Student: The target is a phycobilisome protein from Cyanophyceae.

Target sequence: MANKATVADHEFEVRTQLVDIELAPLDMQAVLYQADREGRFLEQTDLLPLARLQQDLALAEALNVLREQADDIVNAARTDLLAHFPDITEPGGGLYPEARAIACWRDLWHFLRCITYGIVIGQSPYTNAHGLARLRQLYYRLEVPLDAMVAALVALKRHSLVRLSPQQAIQQAPFFDHLIEQLQEFQIATER

Starting minibinder sequence: NKMTPKEKKRRIKTILEFIPALFEEYEEKKKEAKGDDDKKEIKKEFLDELAWLLKQLVKALKDN

Modelled complex:
């Protein structure tokens, strides 16, 4: 069983510095830094400067949908993952014991959070190279099953985008694809 | 073009949450203002944004 300090350290690394917030519109940077420090999604009222910049409410509404439904989205992705890797949470599996599985579902939630920050930034790439390198090293050290995590992110993308309007799903897909590609690069870097 | 009832409800909720946030932003900007010209510009921006939000609200409330 992982001790509390190890689990807390893992959550801290995923919560912070995965996203290059300096790339965001200036009016959004302060609220993004605060939200990232707190490990939370931007709340509806935090999105006012974004709605102002867009002269449209559609993006802010889409981000609010993802925030409001984040738990349901992660749960759906977990269900898909467990259907594909049915033994992964059993003894001998990559997400055993239970604390590792819980950390995986929490990581998916934070990945969705970081993707929503990327959507606010409005360009790709939006991730911080230092943060990605730290996450890669952590995943390697903890022997996180990368093929399962990539599959989980693909499921996260699918379950997120179906909750959006068709226009928003098309526009926002690249932000999910970017993070999927970054995790895929973890596999290539590890093999070398 | 035409919003579904669910989308309309969400649009109205969004606008009603943004209005208090806009007032809070205005009060904060006034505290940090650097003179009368800055205060005038801050007020103009606030009123333009409020008008825009109210226009969006009326648009969402109409049945077309």
């Amino acid at each position: 069983m992982a001790n509390k300090a190890t689990v807390a350290d893992h959550e801290f690394e995923v919560r912070t510095q995965l996203v290059d917030i300096e790339l965001a519109p200036l009016d959004m940077q302060a609220v993004l830094y605060q939200a990232d420090r707190e490990g939370r999604f931007l709340e509806q009222t935090d999105l006012l400067p974004l709605a102002r910049l867009q002269q449209d409410l559609a993006l802010a509404e889409a981000l609010n949908v993802l925030r409001e439904q984040a738990d349901d989205i992660v749960n759906a992705a977990r269900t898909d993952l467990l259907a594909h890797f049915p033994d992964i949470t059993e003894p001998g599996g990559g997400l055993y014991p239970e604390a590792r599985a819980i950390a995986c579902w929490r990581d998916l939630w934070h990945f969705l959070r970081c993707i929503t920050y990327g959507i606010v930034i409005g360009q790709s790439p939006y991730t911080n190279a230092h943060g990605l390198a730290r996450l890669r090293q952590l995943y390697y050290r903890l022997e996180v099953p990368l093929d399962a995590m990539v599959a989980a992110l693909v499921a996260l993308k699918r379950h997120s985008l179906v909750r959006l309007s068709p226009q928003q799903a098309i526009q926002q897909a690249p932000f999910f694809d970017h993070l999927i590609e970054q995790l895929q690069e973890f596999q290539i870097a590890t093999e070398r | 073009n035409k919003m579904t009832p669910k989308e309309k409800k969400r649009r109205i909720k969004t606008i009603l949450e943004f209005i208090p946030a806009l007032f809070e932003e205005y009060e904060e900007k006034k505290k940090e203002a650097k003179g009368d010209d800055d205060k005038k510009e801050i007020k103009k921006e606030f009123l333009d944004e409020l008008a825009w939000l109210l226009k969006q609200l009326v648009k969402a409330l109409k049945d077309n």

Tutor: All structures and binding effects discussed here are computed predictions rather than laboratory measurements.

Student: In the first trial, does changing the binder's Ile42 to Ala and Glu49 to Lys weaken or strengthen its grip on the target?

Tutor: It weakens the predicted grip, so the starting design remains our baseline, the best design so far. Both mutations lie in the binder's second helix, where one trims a hydrophobic side chain and the other reverses a negative charge. Neither design has a reliable placement on the target, so contacts cannot explain the decline.

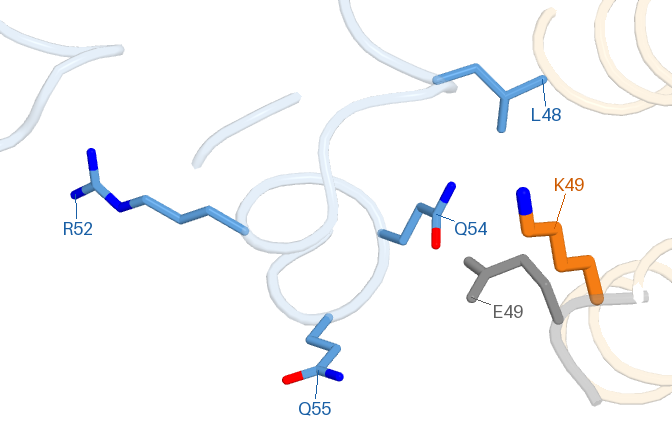
Binder Glu49 to Lys, with the old side chain in gray, the new one in orange, and target Leu48, Arg52, Gln54 and Gln55 in blue. In every panel, a dashed line is a polar contact in that particular model; the description keeps to bonds found in a majority of the models.

Student: What is the impact of Glu17 to Asp and Glu49 to Arg on the binder's binding strength?

Tutor: Predicted binding strength decreases. Position 17, in the first helix, keeps its charge on a shorter side chain, while position 49 again turns positive. Both positive replacements there belong to weaker variants, but each has a companion mutation, so the blame cannot be assigned.

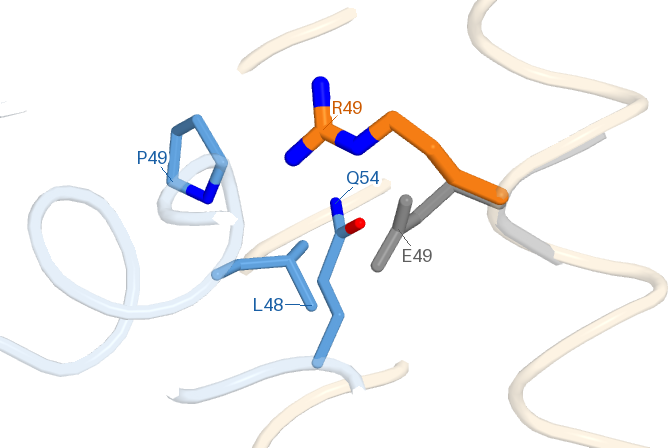
Binder Glu49 to Arg near target Leu48, Pro49 and Gln54, with the old binder laid onto the new pose.

Student: Does the binder with Arg10 to His and Glu25 to Tyr lose affinity for the target?

Tutor: Yes, it is predicted to lose affinity. Two charged residues in the first helix give way to rings, a mostly neutral histidine and a bulky tyrosine. The binding position remains uncertain, which leaves the cause open.

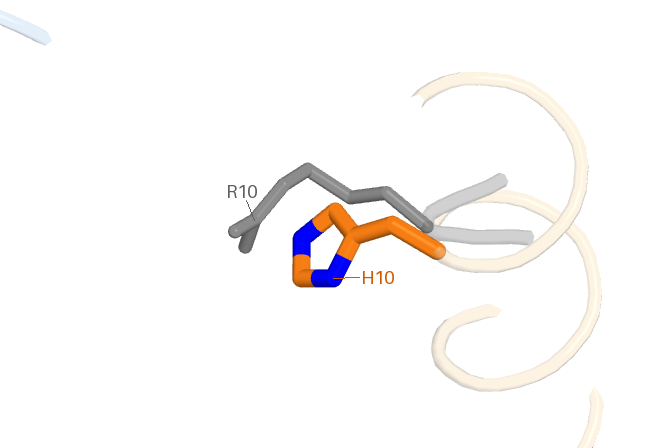
Binder Arg10 to His, with the old binder superimposed on the new pose and no target residue near enough to draw.

Student: Do Arg11 to Ala and Glu17 to Asp loosen or tighten the binder's grip?

Tutor: They loosen the modelled grip. The first helix loses a long, positive side chain and has an acidic one shortened. Alanine generally suits a helix, but it cannot form arginine's salt bridges. Without a dependable pose, it is unclear whether that matters here.

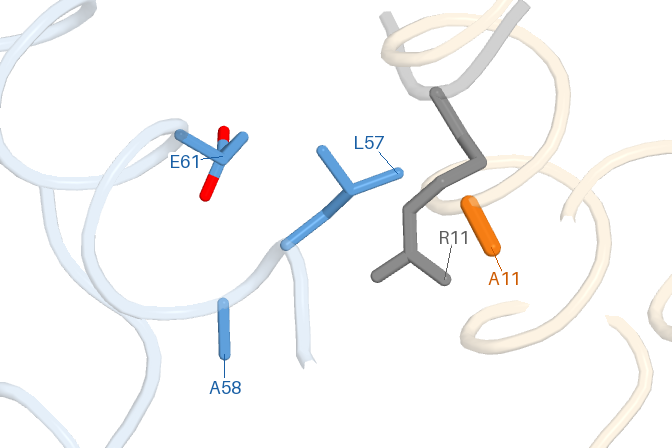
Binder Arg11 to Ala beside target Leu57, Ala58 and Glu61.

Student: How do Glu17 to His and Glu25 to Asp in the binder affect binding strength?

Tutor: Computed binding strength falls. This pair removes one negative charge from the first helix and draws another closer to the backbone. Both new residues tend to favor helices less than glutamate does, which might contribute, though there is no trustworthy interface to inspect.

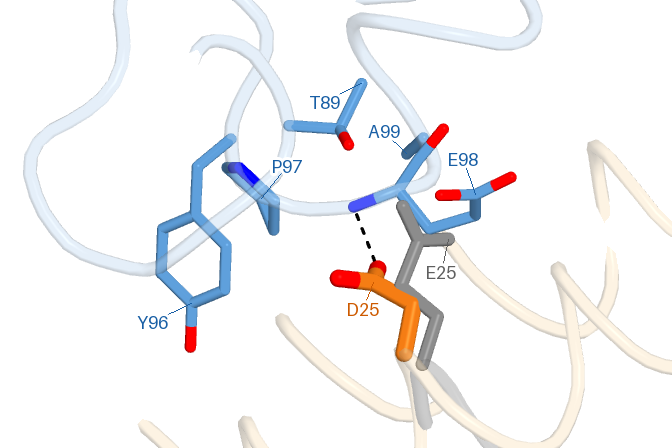
Binder Glu25 to Asp near target Tyr96, Pro97 and Glu98, with the old binder overlaid on the new pose.

Student: Does changing the binder's Arg10 to Pro and Phe18 to Pro cost affinity?

Tutor: Yes, affinity is expected to drop. Proline lacks the backbone amide hydrogen that a helix uses for hydrogen bonding, so two new prolines may distort the first helix. A large hydrophobic ring also disappears. These are inferences from chemistry, since the binder still has no settled position.

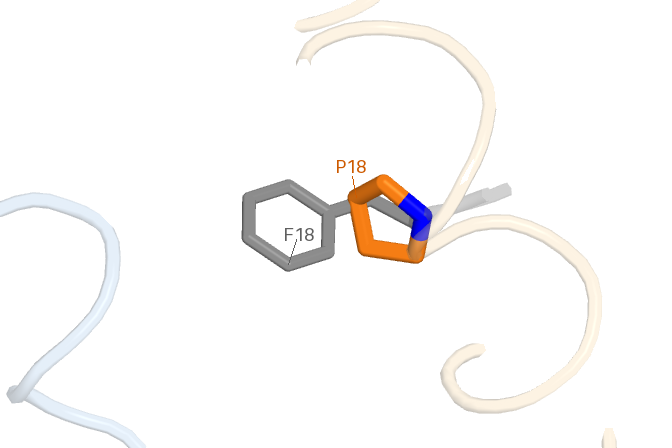
Binder Phe18 to Pro, with the old binder aligned to the new pose and no target residue close enough to show.

Student: Is the grip weaker or stronger with the binder mutations Arg11 to Asn and Thr14 to Arg?

Tutor: Weaker, according to the prediction. In effect, an arginine moves about one turn along the first helix and leaves a short, neutral amide behind. The net charge is unchanged, so the placement or shape of the side chains may matter, but no reliable contacts show how.

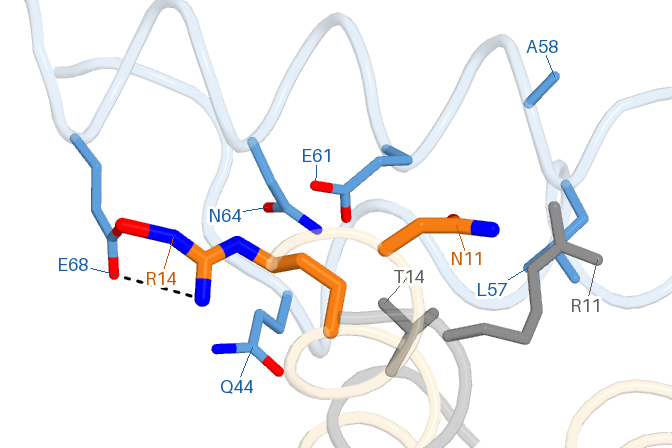
Binder Arg11 to Asn and Thr14 to Arg, with target Gln44, Leu57, Ala58, Glu61, Asn64 and Glu68.

Student: What happens to binding strength with Leu22 to Asp and Trp52 to Leu in the binder?

Tutor: It decreases in the model. The first helix exchanges a hydrophobic side chain for a charged one, and the second loses a broad aromatic ring. Less nonpolar surface is available for burial, a plausible cost that the uncertain poses cannot confirm.

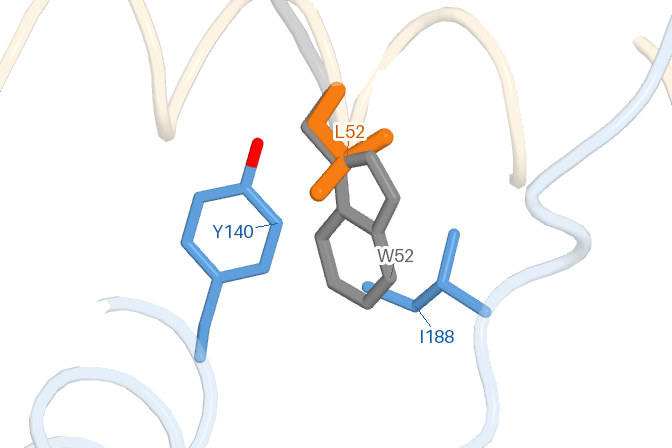
Binder Trp52 to Leu near target Tyr140 and Ile188, with the old binder laid onto the new pose.

Student: Does the binder carrying Arg10 to Lys and Leu22 to Tyr lose affinity?

Tutor: Yes, predicted affinity is lost. In the first helix, lysine keeps the positive charge but offers fewer hydrogen-bond donors, and tyrosine needs more room than leucine. Neither design docks convincingly, so the reason is unresolved.

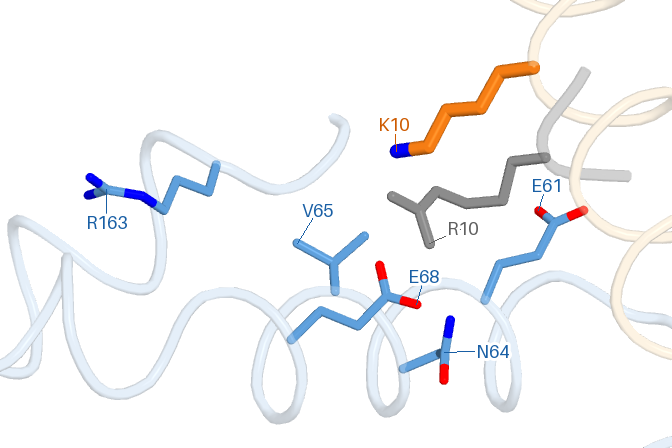
Binder Arg10 to Lys alongside target Glu61, Asn64, Val65, Glu68 and Arg163.

Student: Do Arg11 to Ala and Trp52 to Phe weaken or strengthen the binder's hold?

Tutor: They weaken the computed hold. The first helix again loses an arginine, while position 52 in the second stays aromatic but shrinks and loses its ring NH. Both smaller replacements for Trp52 have fared worse, though neither comes alone or with a credible pose.

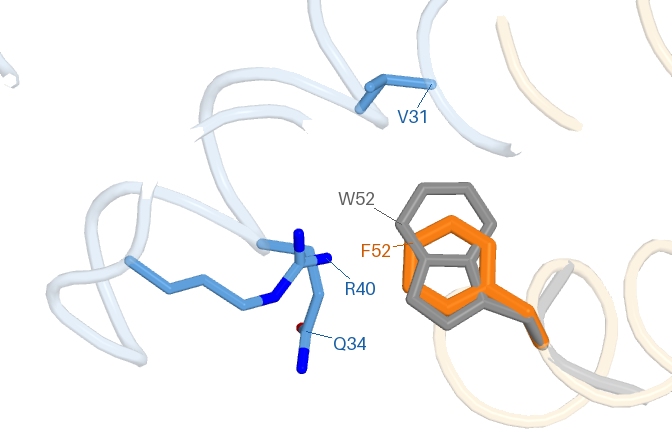
Binder Trp52 to Phe near target Val31, Gln34 and Arg40, with the old binder superimposed on the new pose.

Student: What effect do the binder mutations Arg11 to Lys and Glu49 to Lys have on binding strength?

Tutor: Predicted binding strength declines, and the starting design is still the baseline. Position 11 stays positive but loses arginine's flat guanidinium group, and position 49 has its charge reversed once more. The placement is again too doubtful to supply an explanation.

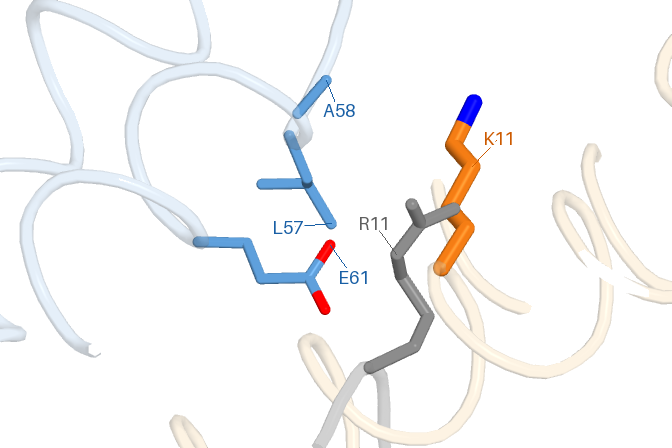
Binder Arg11 to Lys with target Leu57, Ala58 and Glu61.

Student: Does the binder lose affinity with Glu25 to Ile and Glu49 to Thr?

Tutor: No, it shows a large predicted gain and becomes the new baseline. With the two glutamates, the binder has no reliable pose, but now it takes a defined one. Its Ile25, in the first helix, rests against target Thr45, Leu48 and Pro49. Its Thr49, in the second, lies against target Leu48 and Arg52 and forms a hydrogen bond to that arginine.

Both new side chains meet target Leu48, which suggests that this nonpolar patch prefers uncharged partners, since burying a charge is costly. Isoleucine supplies a hydrocarbon surface, and threonine combines a methyl group with a hydroxyl. That reading fits the weaker variants with Asp at binder position 25 or Lys or Arg at 49, while the Tyr25 variant suggests that shape may also count. Neither mutation can take the credit alone.

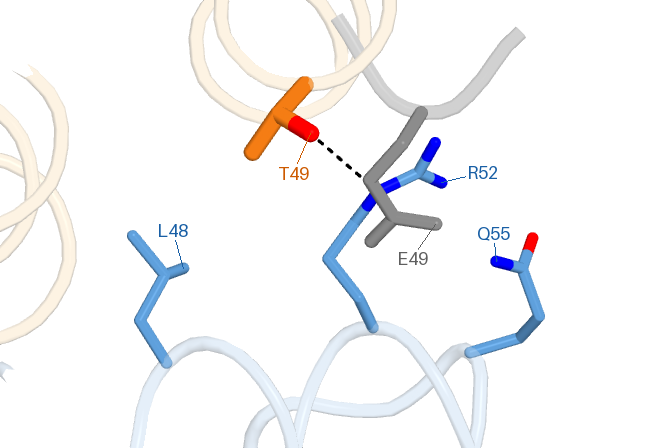
Binder Glu49 to Thr beside target Leu48, Arg52 and Gln55.

Student: On this baseline, do Arg10 to Met and Glu24 to Lys weaken or strengthen the binder's grip?

Tutor: They strengthen the predicted grip, and both first-helix mutations are carried forward. Binder Met10 sits against target Glu61 and Val65, as the arginine does, but gives up a hydrogen bond to the backbone of target Arg163. Binder position 24 touches target Thr45 both before and after.

The contacts therefore do not readily explain the gain. Methionine may be a better neighbor for the target's nonpolar Val65, or lysine may improve the local balance of charge, but the trial cannot separate these possibilities.

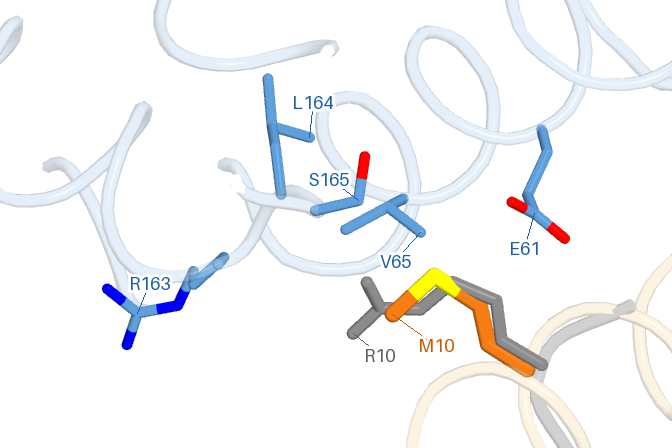
Binder Arg10 to Met with target Glu61, Val65, Arg163, Leu164 and Ser165.

Student: How does binding strength respond to Met10 to His and Ile15 to Arg in the binder?

Tutor: Modelled binding strength drops sharply, so the baseline stands. Where binder Met10 nestles against target Glu61 and Val65, histidine only grazes Val65, Glu68 and Gln69. Further along the first helix, Arg15 keeps isoleucine's contact with target Leu57 and adds packing and a salt bridge with target Glu61.

There are losses elsewhere, though. Binder Glu7 parts from target Ser165, and binder Arg11 loses both its contact with target Leu57 and its backbone hydrogen bond to target Glu61. The pair seems to disturb the seating of this stretch of helix by more than a new salt bridge can repay.

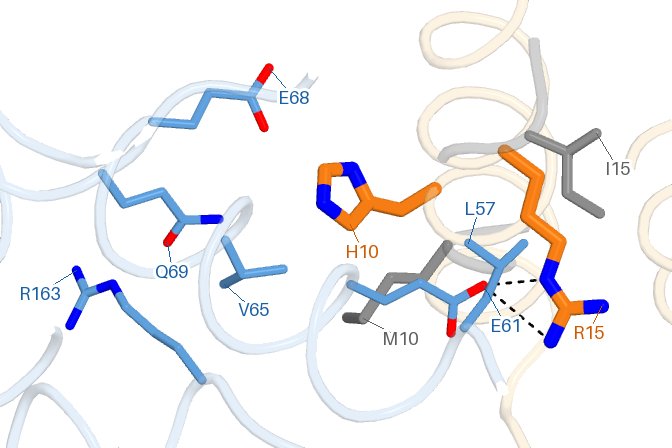
Binder Met10 to His and Ile15 to Arg, with target Leu57, Glu61, Val65, Glu68, Gln69 and Arg163.

Student: Does the binder with Ala21 to Asn and Lys24 to Asp lose affinity?

Tutor: Yes, the predicted loss is large, and neither mutation is kept. In the baseline's first helix, Ala21 fits against target Gln44 and Thr45, and Lys24 also leans on Thr45. After the mutations, the binder can no longer be placed with confidence. Asparagine may crowd a space suited to alanine, aspartate may lack the reach of lysine or glutamate, and both are poorer helix formers. Either mutation or both could be responsible.

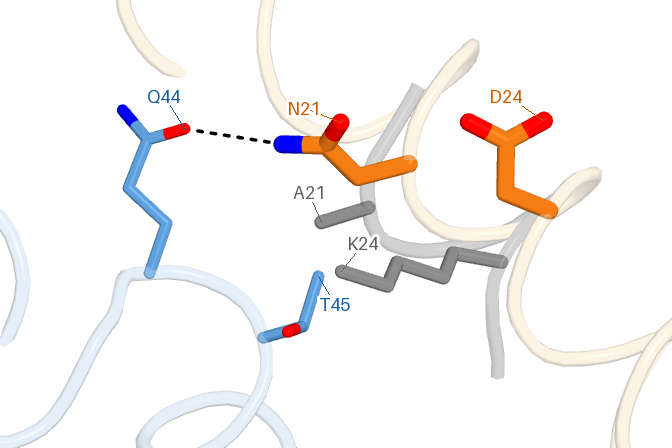
Binder Ala21 to Asn and Lys24 to Asp beside target Gln44 and Thr45.

Student: Which design is best overall?

Tutor: The one combining Arg10 to Met, Glu24 to Lys, Glu25 to Ile and Glu49 to Thr. It is predicted to bind far better than the starting design, with a confidently modelled interface.

Its sequence is: NKMTPKEKKMRIKTILEFIPALFKIYEEKKKEAKGDDDKKEIKKEFLDTLAWLLKQLVKALKDN

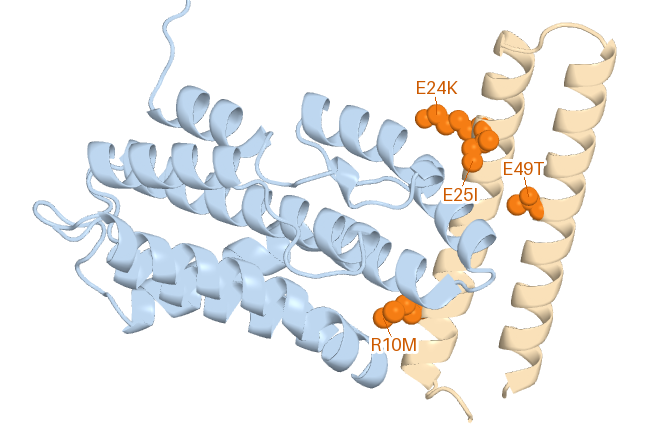
The whole final complex, with the target in pale blue, the binder in pale orange and the side chains that differ from the start as orange spheres.

Student: What does this target want from a binder?

Tutor: The predictions favor a largely nonpolar face over the target's helical residues Leu48 and Leu57. Binder Phe18 reaches both. Binder Leu22, Ile25, Thr49 and Leu53 gather around Leu48, while binder Ile15, Trp52 and Gln56 meet Leu57. The aromatic rings at 18 and 52 each span a broad patch and appear worth keeping.

Polar partners surround that core. Binder Arg11, Lys13 and Glu45 form salt bridges with target Glu61, Glu68 and Arg52, respectively. Binder Glu17 hydrogen bonds to target Gln44 and Asn64, and although it lies near the like charge of target Glu68, every variant replacing it fares worse.

On the binder, the predictions also favor a branched hydrophobic residue at 25 together with a small, uncharged hydrogen-bonding one at 49, a flexible methionine at 10 together with lysine at 24, and a small residue at 21. They lean against charges at 15, 22, 25 and 49, prolines at 10 and 18, histidine at 10, smaller side chains at 52, replacing Arg11, and pairing Asn21 with Asp24. Because every mutation comes with a partner, each preference at a single position remains an inference.